Q: What are the two sequences?

The target, bacterial large ribosomal subunit protein uL6: MSRIGRLPVPVPAGVDVTIDGQEVTVKGPKGTLSRTICEPLSVTRQEDGSILVTRPDDERRSRSLHGLSRTLIHNMMVGVTQGHEKNLEIVGTGYRVAAKGQGIELSLGFSHTVTVEPPEGITLTVDGNLKIKVSGISKEQVGEVAANIRKIRPPEPYKGKGVRYAGENVRRKVGKAGK

The starting design, a 74-residue minibinder: DEAEERRIRRLRREFIRALEAAFDYREEHGVSTDLSQTEGMSPEDEELFNRLEFAFQRYARAEERRARRRAARQ

In silico complex, binder last:
């Protein structure tokens, strides 16, 4: 009957879930998130309290939406209990970051510094002058803010200078290309 | 109403495009195409998935707002 991708999403202790049609609201210690699940999927609460996402068929798009929707619900639960974070690292001589009020100020080799203010729901934290942590309860918002910071000066392929995700494997060119 | 419908169609196209991009990346790199599988994702896979999540929420919220407005007219 069920395939692995049809397993219910467990609801952690301390999390309240409300389902109103296609809208799933998740409330926990760190806050509240609401997400709308795309038709033709459906969302139901199981007797054990877990959340089941059901798809109408096994076509590629239905399988993709089903997996995405299960992941979105899981990420909401993690967000409202533990929170989400994305860590960035700065590489390059003379490149640095510093806290500036609620935001950060980056020196990345431009003729000017770049200031980033956190949007509502996001906390920016610096560690030393080379590490940035992006934190919040919405995983997609954390990811987008982190990606936007990285885009300011993404890692270049020769020396790896720029802003990268922590643990990112930056392919580096070797040799005398493009002289 | 026409503007709302055009916006929803645009958001749906953006969402479907993001969904296909995330799926295609995984196929090309020999990784599970089950989008509920999120462990061990490369940075590029994570970026595509984040764009997908964002696009999905924009589309889903627009659909819900339309549904609420239609219900309120009754």
């Amino acid at each position: 009957m069920s395939r692995i991708g049809r397993l219910p999403v467990p609801v952690p202790a301390g999390v309240d879930v409300t389902i109103d049609g296609q809208e799933v609201t998740v409330k926990g210690p760190k806050g509240t998130l609401s997400r709308t699940i795309c038709e033709p999927l459906s969302v139901t609460r199981q007797e054990d309290g877990s959340i089941l996402v059901t798809r109408p068929d096994d076509e590629r798009r239905s399988r993709s939406l089903h997996g995405l929707s299960r992941t979105l619900i899981h990420n909401m639960m993690v967000g409202v209990t533990q929170g989400h974070e994305k860590n960035l690292e700065i590489v390059g001589t003379g490149y640095r970051v510093a806290a500036k009020g609620q935001g950060i100020e980056l020196s990345l080799g431009f003729s000017h510094t770049v200031t980033v203010e956190p949007p509502e729901g996001i906390t920016l934290t610096v560690d030393g002058n080379l590490k940035i942590k992006v934190s919040g309860i919405s995983k997609e918002q954390v990811g987008e803010v982190a990606a936007n910071i990285r885009k300011i000066r993404p890692p270049e392929p020769y020396k790896g200078k720029g802003v990268r995700y922590a643990g990112e494997n930056v392919r580096r060119k070797v040799g005398k290309a493009g002289k | 109403d026409e503007a709302e419908e055009r916006r929803i169609r645009r958001l749906r196209r953006e969402f479907i495009r993001a969904l296909e991009a995330a799926f295609d990346y995984r196929e090309e790199h020999g990784v599970s195409t089950d989008l509920s599988q999120t462990e061990g994702m490369s940075p590029e896979d994570e970026e595509l998935f984040n764009r997908l999540e964002f696009a999905f929420q924009r589309y889903a919220r627009a659909e819900e707002r339309r549904a609420r407005r239609r219900a309120a007219r009754q």

Where do they meet?

A: Two binder helices and their connecting loop cover the target's helical stretch from Arg60 to Asn75 and reach nearby Cys38. All structures and binding outcomes here come from computer predictions, not measurements. Each design makes one change to the incumbent, the best design so far.

Q: What does I16D do, in the first helix?

A: It ranks better and becomes the incumbent. Binder Ile16 rests against the target's Arg61, whereas aspartate forms a salt bridge with it. Matching that charge probably outweighs the contacts lost elsewhere, including binder Asp24's salt bridge to target Arg60.

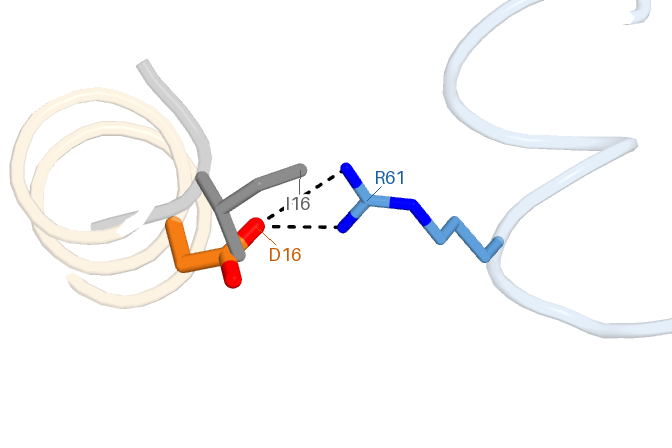
I16D beside target Arg61, with the old side chain gray, the new one orange and target residues blue. Dashes in these pictures mark polar contacts in a single prediction; some don't hold up in repeat predictions, and the text doesn't count them.

Q: And R12W, one turn earlier?

A: Computed binding goes down. Binder Arg12 sits near the like charge of target Arg61, so replacing it might seem helpful. But the tryptophan design has no reliably predicted placement, which leaves the cause uncertain.

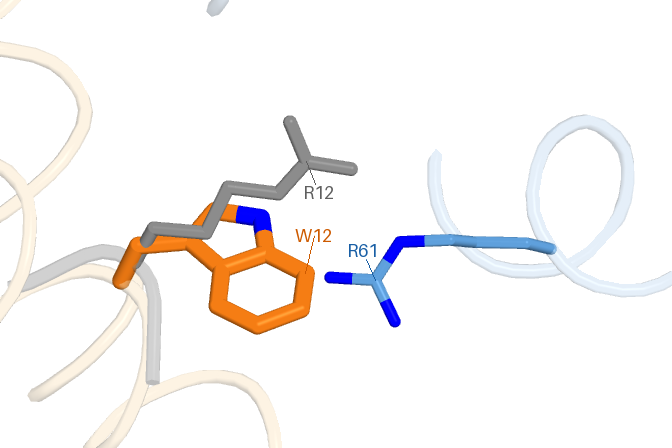
R12W with target Arg61.

Q: How about A60K, in the second helix?

A: It comes out behind in the prediction. Binder Ala60 fits against target Thr36 and Cys38, while lysine keeps only Thr36, and binder Phe56 loses target Ile37. A small side chain seems to suit this spot.

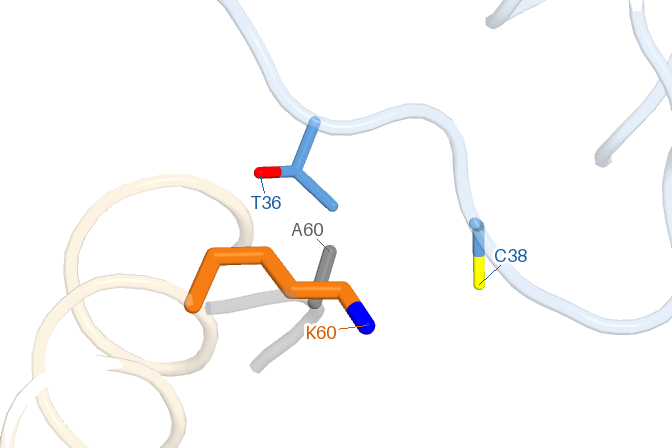
A60K with target Thr36 and Cys38.

Q: What happens with E47F, earlier in that helix?

A: The design ranks worse. Binder Glu47 lies against target Tyr165 and hydrogen-bonds to it. Phenylalanine cannot make that bond and only grazes the tyrosine, which likely explains the drop.

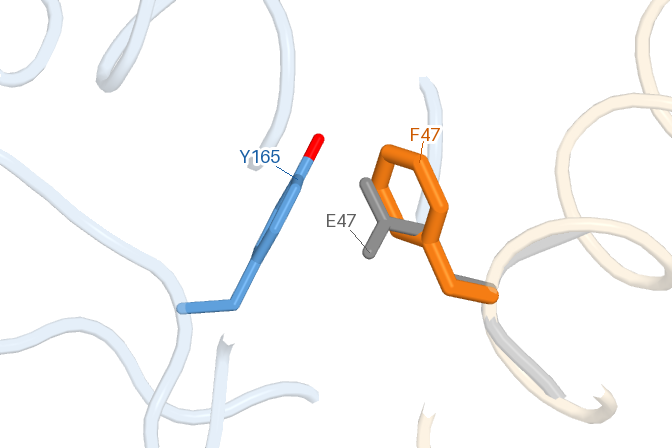
E47F near target Tyr165, with the old binder laid onto the new pose.

Q: And a larger ring nearby, F49W?

A: That is predicted to impair binding. Like binder Phe49, tryptophan touches target Leu68 and Thr71, but binder Leu35 loses target Leu68 and binder Phe56 loses target Ile37. The extra bulk may unsettle the surrounding fit.

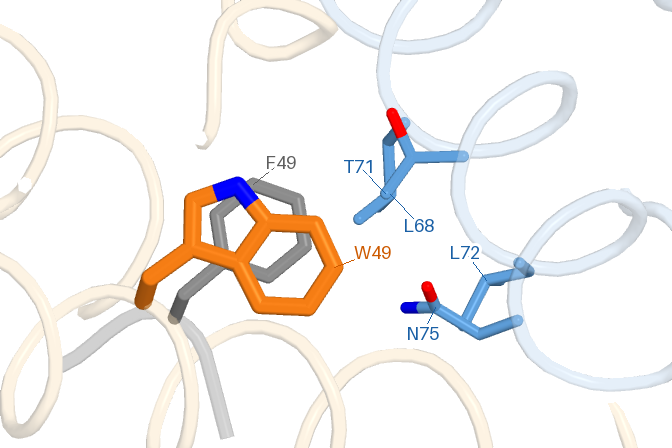
F49W with target Leu68, Thr71, Leu72 and Asn75.

Q: What about L35M, in the loop?

A: It falls behind the incumbent in the prediction. Binder Leu35 nestles against target Ser64, Gly67 and Leu68, and its backbone hydrogen-bonds to target Thr71. Methionine retains only Ser64, suggesting that an unbranched, flexible chain seats the loop less well.

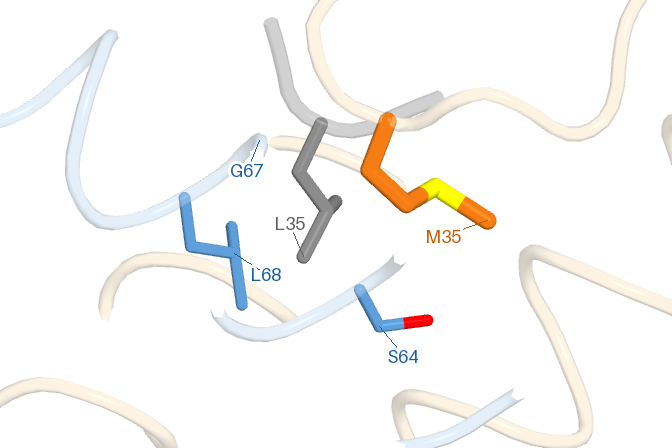
L35M with target Ser64, Gly67 and Leu68.

Q: Back in the first helix, how does F15Q fare?

A: Computed binding goes up sharply, making I16D/F15Q the incumbent. Binder Phe15 makes hydrophobic contact with target Leu65 and Leu68; glutamine instead hydrogen-bonds to target Arg61. Binder Arg12 also settles against that arginine, and binder Glu64 against target Thr36. A slimmer, polar side chain may suit this charged edge of the site.

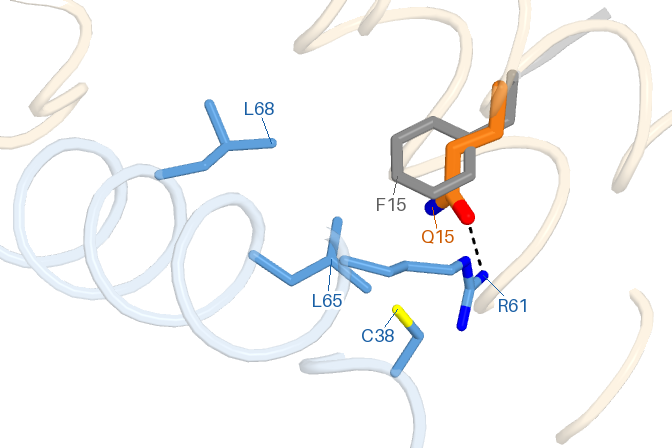
F15Q with target Cys38, Arg61, Leu65 and Leu68.

Q: What does Y59F do, in the second helix?

A: The ranking is essentially unchanged, and the incumbent stays. Binder Tyr59 and its replacement both lean on target Cys38, so the hydroxyl appears to add little.

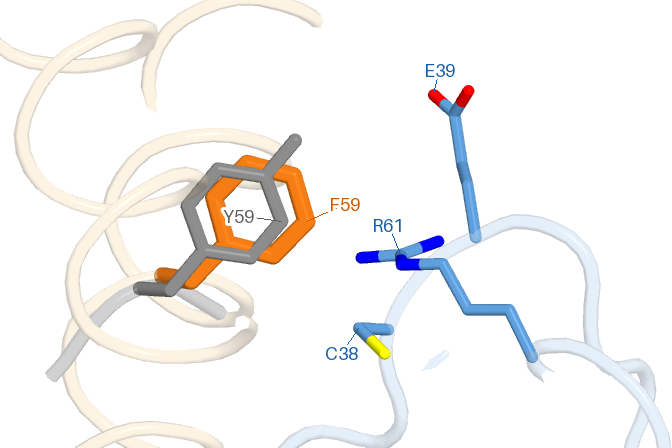
Y59F with target Cys38, Glu39 and Arg61.

Q: And F49W, now that the binder has Gln15?

A: Again it ranks worse. Either ring meets target Leu68 and Thr71, but with tryptophan, binder Leu35 once more loses Leu68, and binder Thr38 loses Thr71. The repetition suggests that the larger ring disturbs the binder's loop.

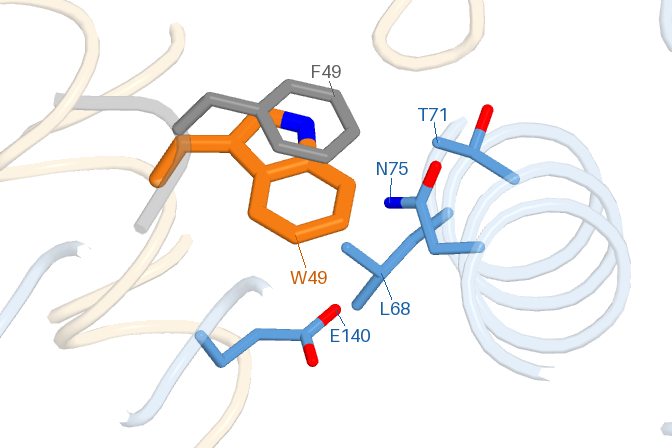
F49W with target Leu68, Thr71, Asn75 and Glu140.

Q: How does D16H compare?

A: It comes out behind in the prediction. Binder Asp16's salt bridge to target Arg61 gives way to a glancing contact from histidine. Since aspartate also outranks isoleucine, negative charge is probably what counts here.

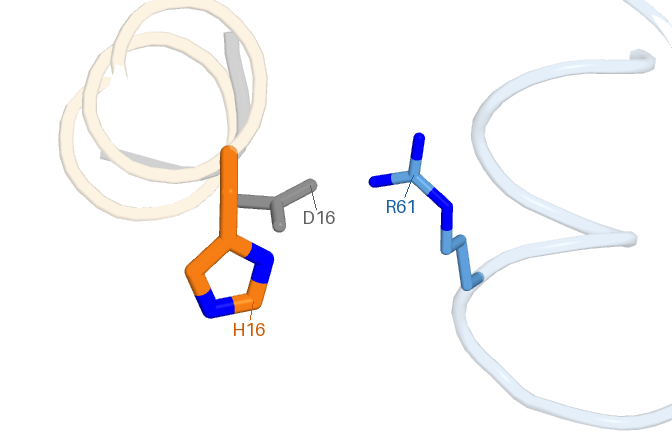
D16H with target Arg61.

Q: What about E44Y, near the start of the second helix?

A: Computed binding drops. Binder Glu44 is close to the like-charged target Glu168, and tyrosine removes that pairing without finding a stable partner. Binder Thr38 and Pro43 lose target Thr71 and Gly167 respectively, which may contribute, though the contacts offer no clear cause.

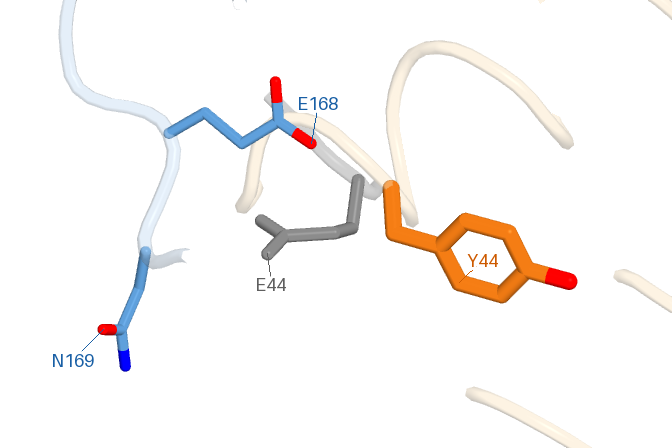
E44Y with target Glu168 and Asn169.

Q: And F23L, in the first helix?

A: It ranks far better, so the incumbent becomes I16D/F15Q/F23L. Binder Phe23 presses against target Arg60 and Ser64, which leucine only brushes. Some contacts elsewhere disappear, but binder Glu53 gains target Glu140, binder Glu64 gains target Gln22, and binder Arg68 hydrogen-bonds to the backbone of target Asp20. Perhaps the smaller side chain lets the whole binder settle differently; the local contacts alone don't explain the gain.

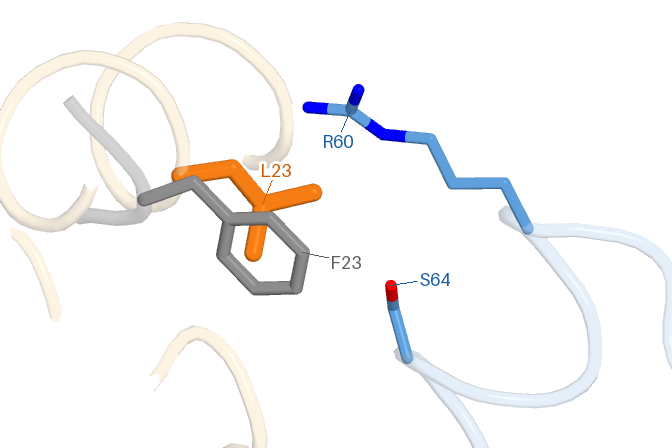
F23L with target Arg60 and Ser64.

Q: What does E63Q do, further along the second helix?

A: It comes out about level in the prediction and is not kept. Like binder Glu63, glutamine hydrogen-bonds to the backbone of target Glu39, although it no longer nestles against that residue. The charge seems dispensable.

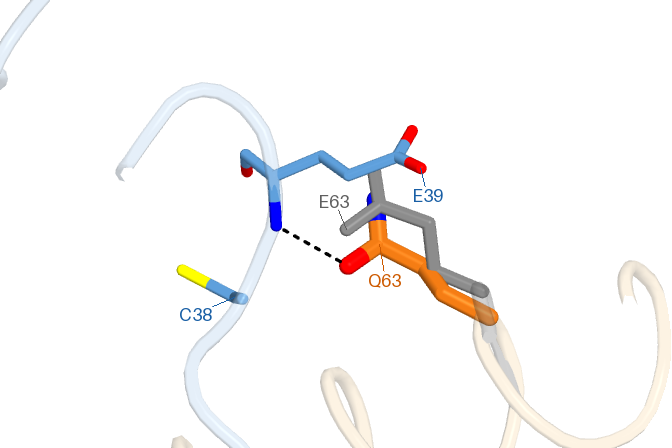
E63Q with target Cys38 and Glu39.

Q: How about F56I, in the middle of that helix?

A: The change is predicted to impair binding. Binder Phe56 spans target Ile37, Cys38, Leu65, Leu68 and Leu72, whereas isoleucine reaches only Cys38 and Leu68. It probably takes the broad ring to fill this hydrophobic patch.

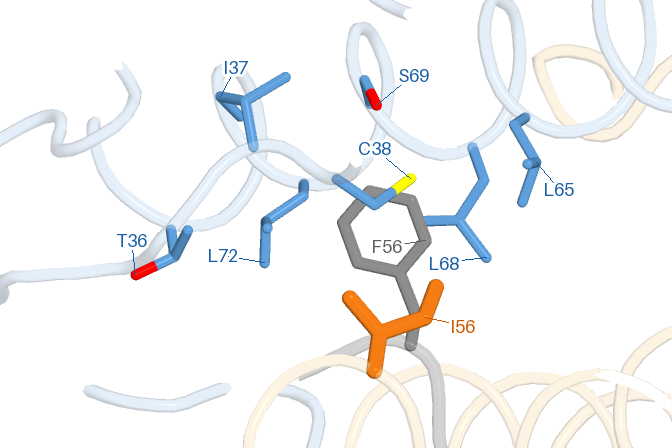
F56I with target Ile37, Cys38, Leu65, Leu68 and Leu72.

Q: And E64F, two turns along?

A: Computed binding holds about steady, and the incumbent remains. Binder Glu64 touches target Gln22 and Thr36 and hydrogen-bonds to the Gln22 backbone. Phenylalanine keeps both neighbors and adds target Glu23 but gives up the bond, so the effects may cancel.

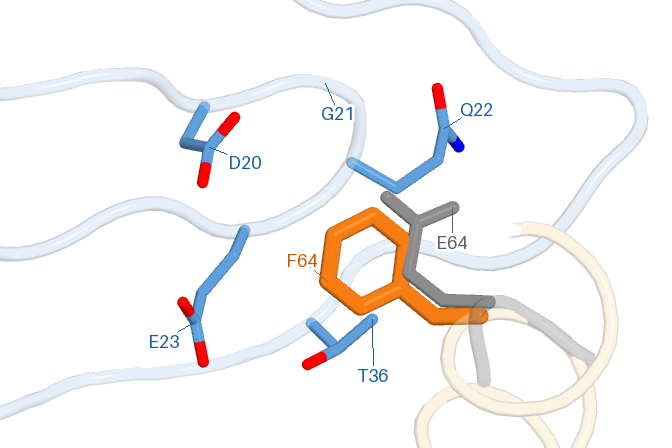
E64F with target Gln22, Glu23 and Thr36.

Q: Returning to the loop, what happens with L35V?

A: It ranks far worse. Valine still meets target Ser64 and Leu68, but binder Leu35's backbone hydrogen bond to target Thr71 is gone. Binder Gln57 and Arg61 also lose their bonds to the backbone of target Thr36 and Ser34. The shorter side chain may shift the loop and the second helix with it.

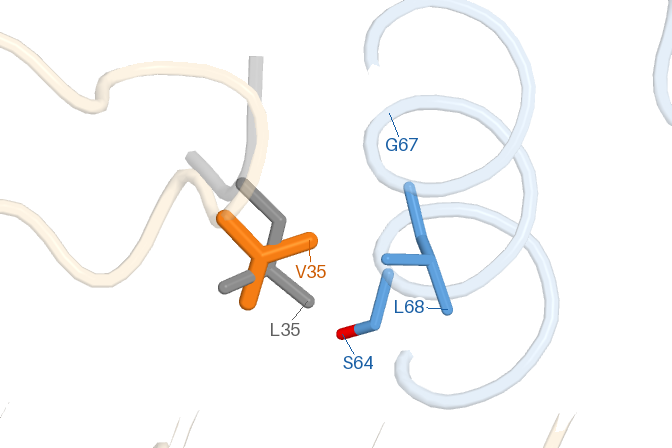
L35V with target Ser64, Gly67 and Leu68.

Q: And L35E?

A: Computed binding falls steeply. Glutamate loses leucine's hold on target Ser64, Leu68 and Thr71, leaving only faint contact with target Ile4. A charge is costly to bury against a hydrophobic surface, which likely drives this residue out of place.

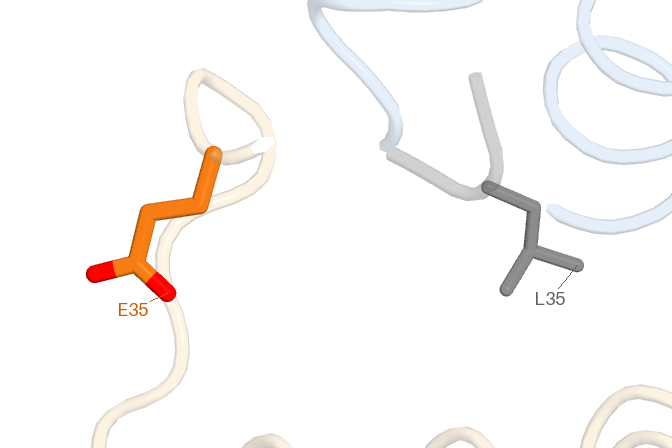
L35E, with the old binder laid onto the new pose and no target residue close enough to draw.

Q: Which design is best overall?

A: I16D/F15Q/F23L, which ranks far better than the start and has a confidently predicted interface.

Its sequence: DEAEERRIRRLRREQDRALEAALDYREEHGVSTDLSQTEGMSPEDEELFNRLEFAFQRYARAEERRARRRAARQ

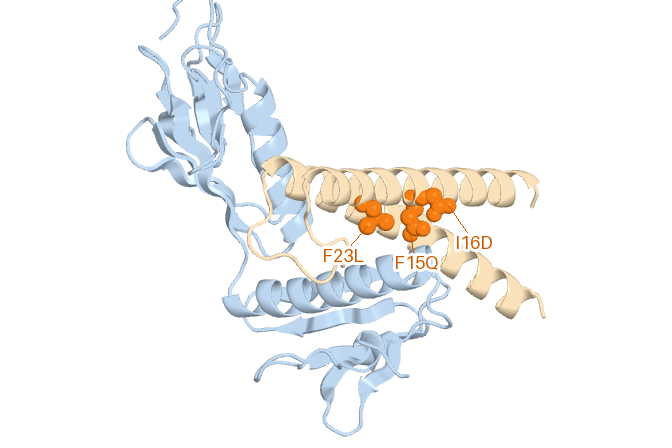
The final complex, with the target pale blue, the binder pale orange and the I16D/F15Q/F23L side chains as orange spheres.

Q: What does this target want from a binder?

A: The predictions favor a closely fitted hydrophobic center around target Leu68. Binder Phe56 covers the patch better than isoleucine, and Phe49 is preferred to the bulkier tryptophan. In the binder's loop they favor Leu35: methionine, valine and glutamate all lose the backbone bond to target Thr71 and rank worse, the last two by a wide margin.

Beside target Arg60 and Arg61, they favor a first helix with negative Asp16, polar Gln15 and the smaller Leu23, with phenylalanine best avoided at 15 and 23. In the binder's second helix, they favor small Ala60 against target Thr36 and Cys38, and hydrogen-bonding Glu47 at target Tyr165, while positions 59, 63 and 64 tolerate the changes tried. Large aromatics at binder positions 12, 44 and 47 all lower computed binding, even where they remove an apparent charge conflict.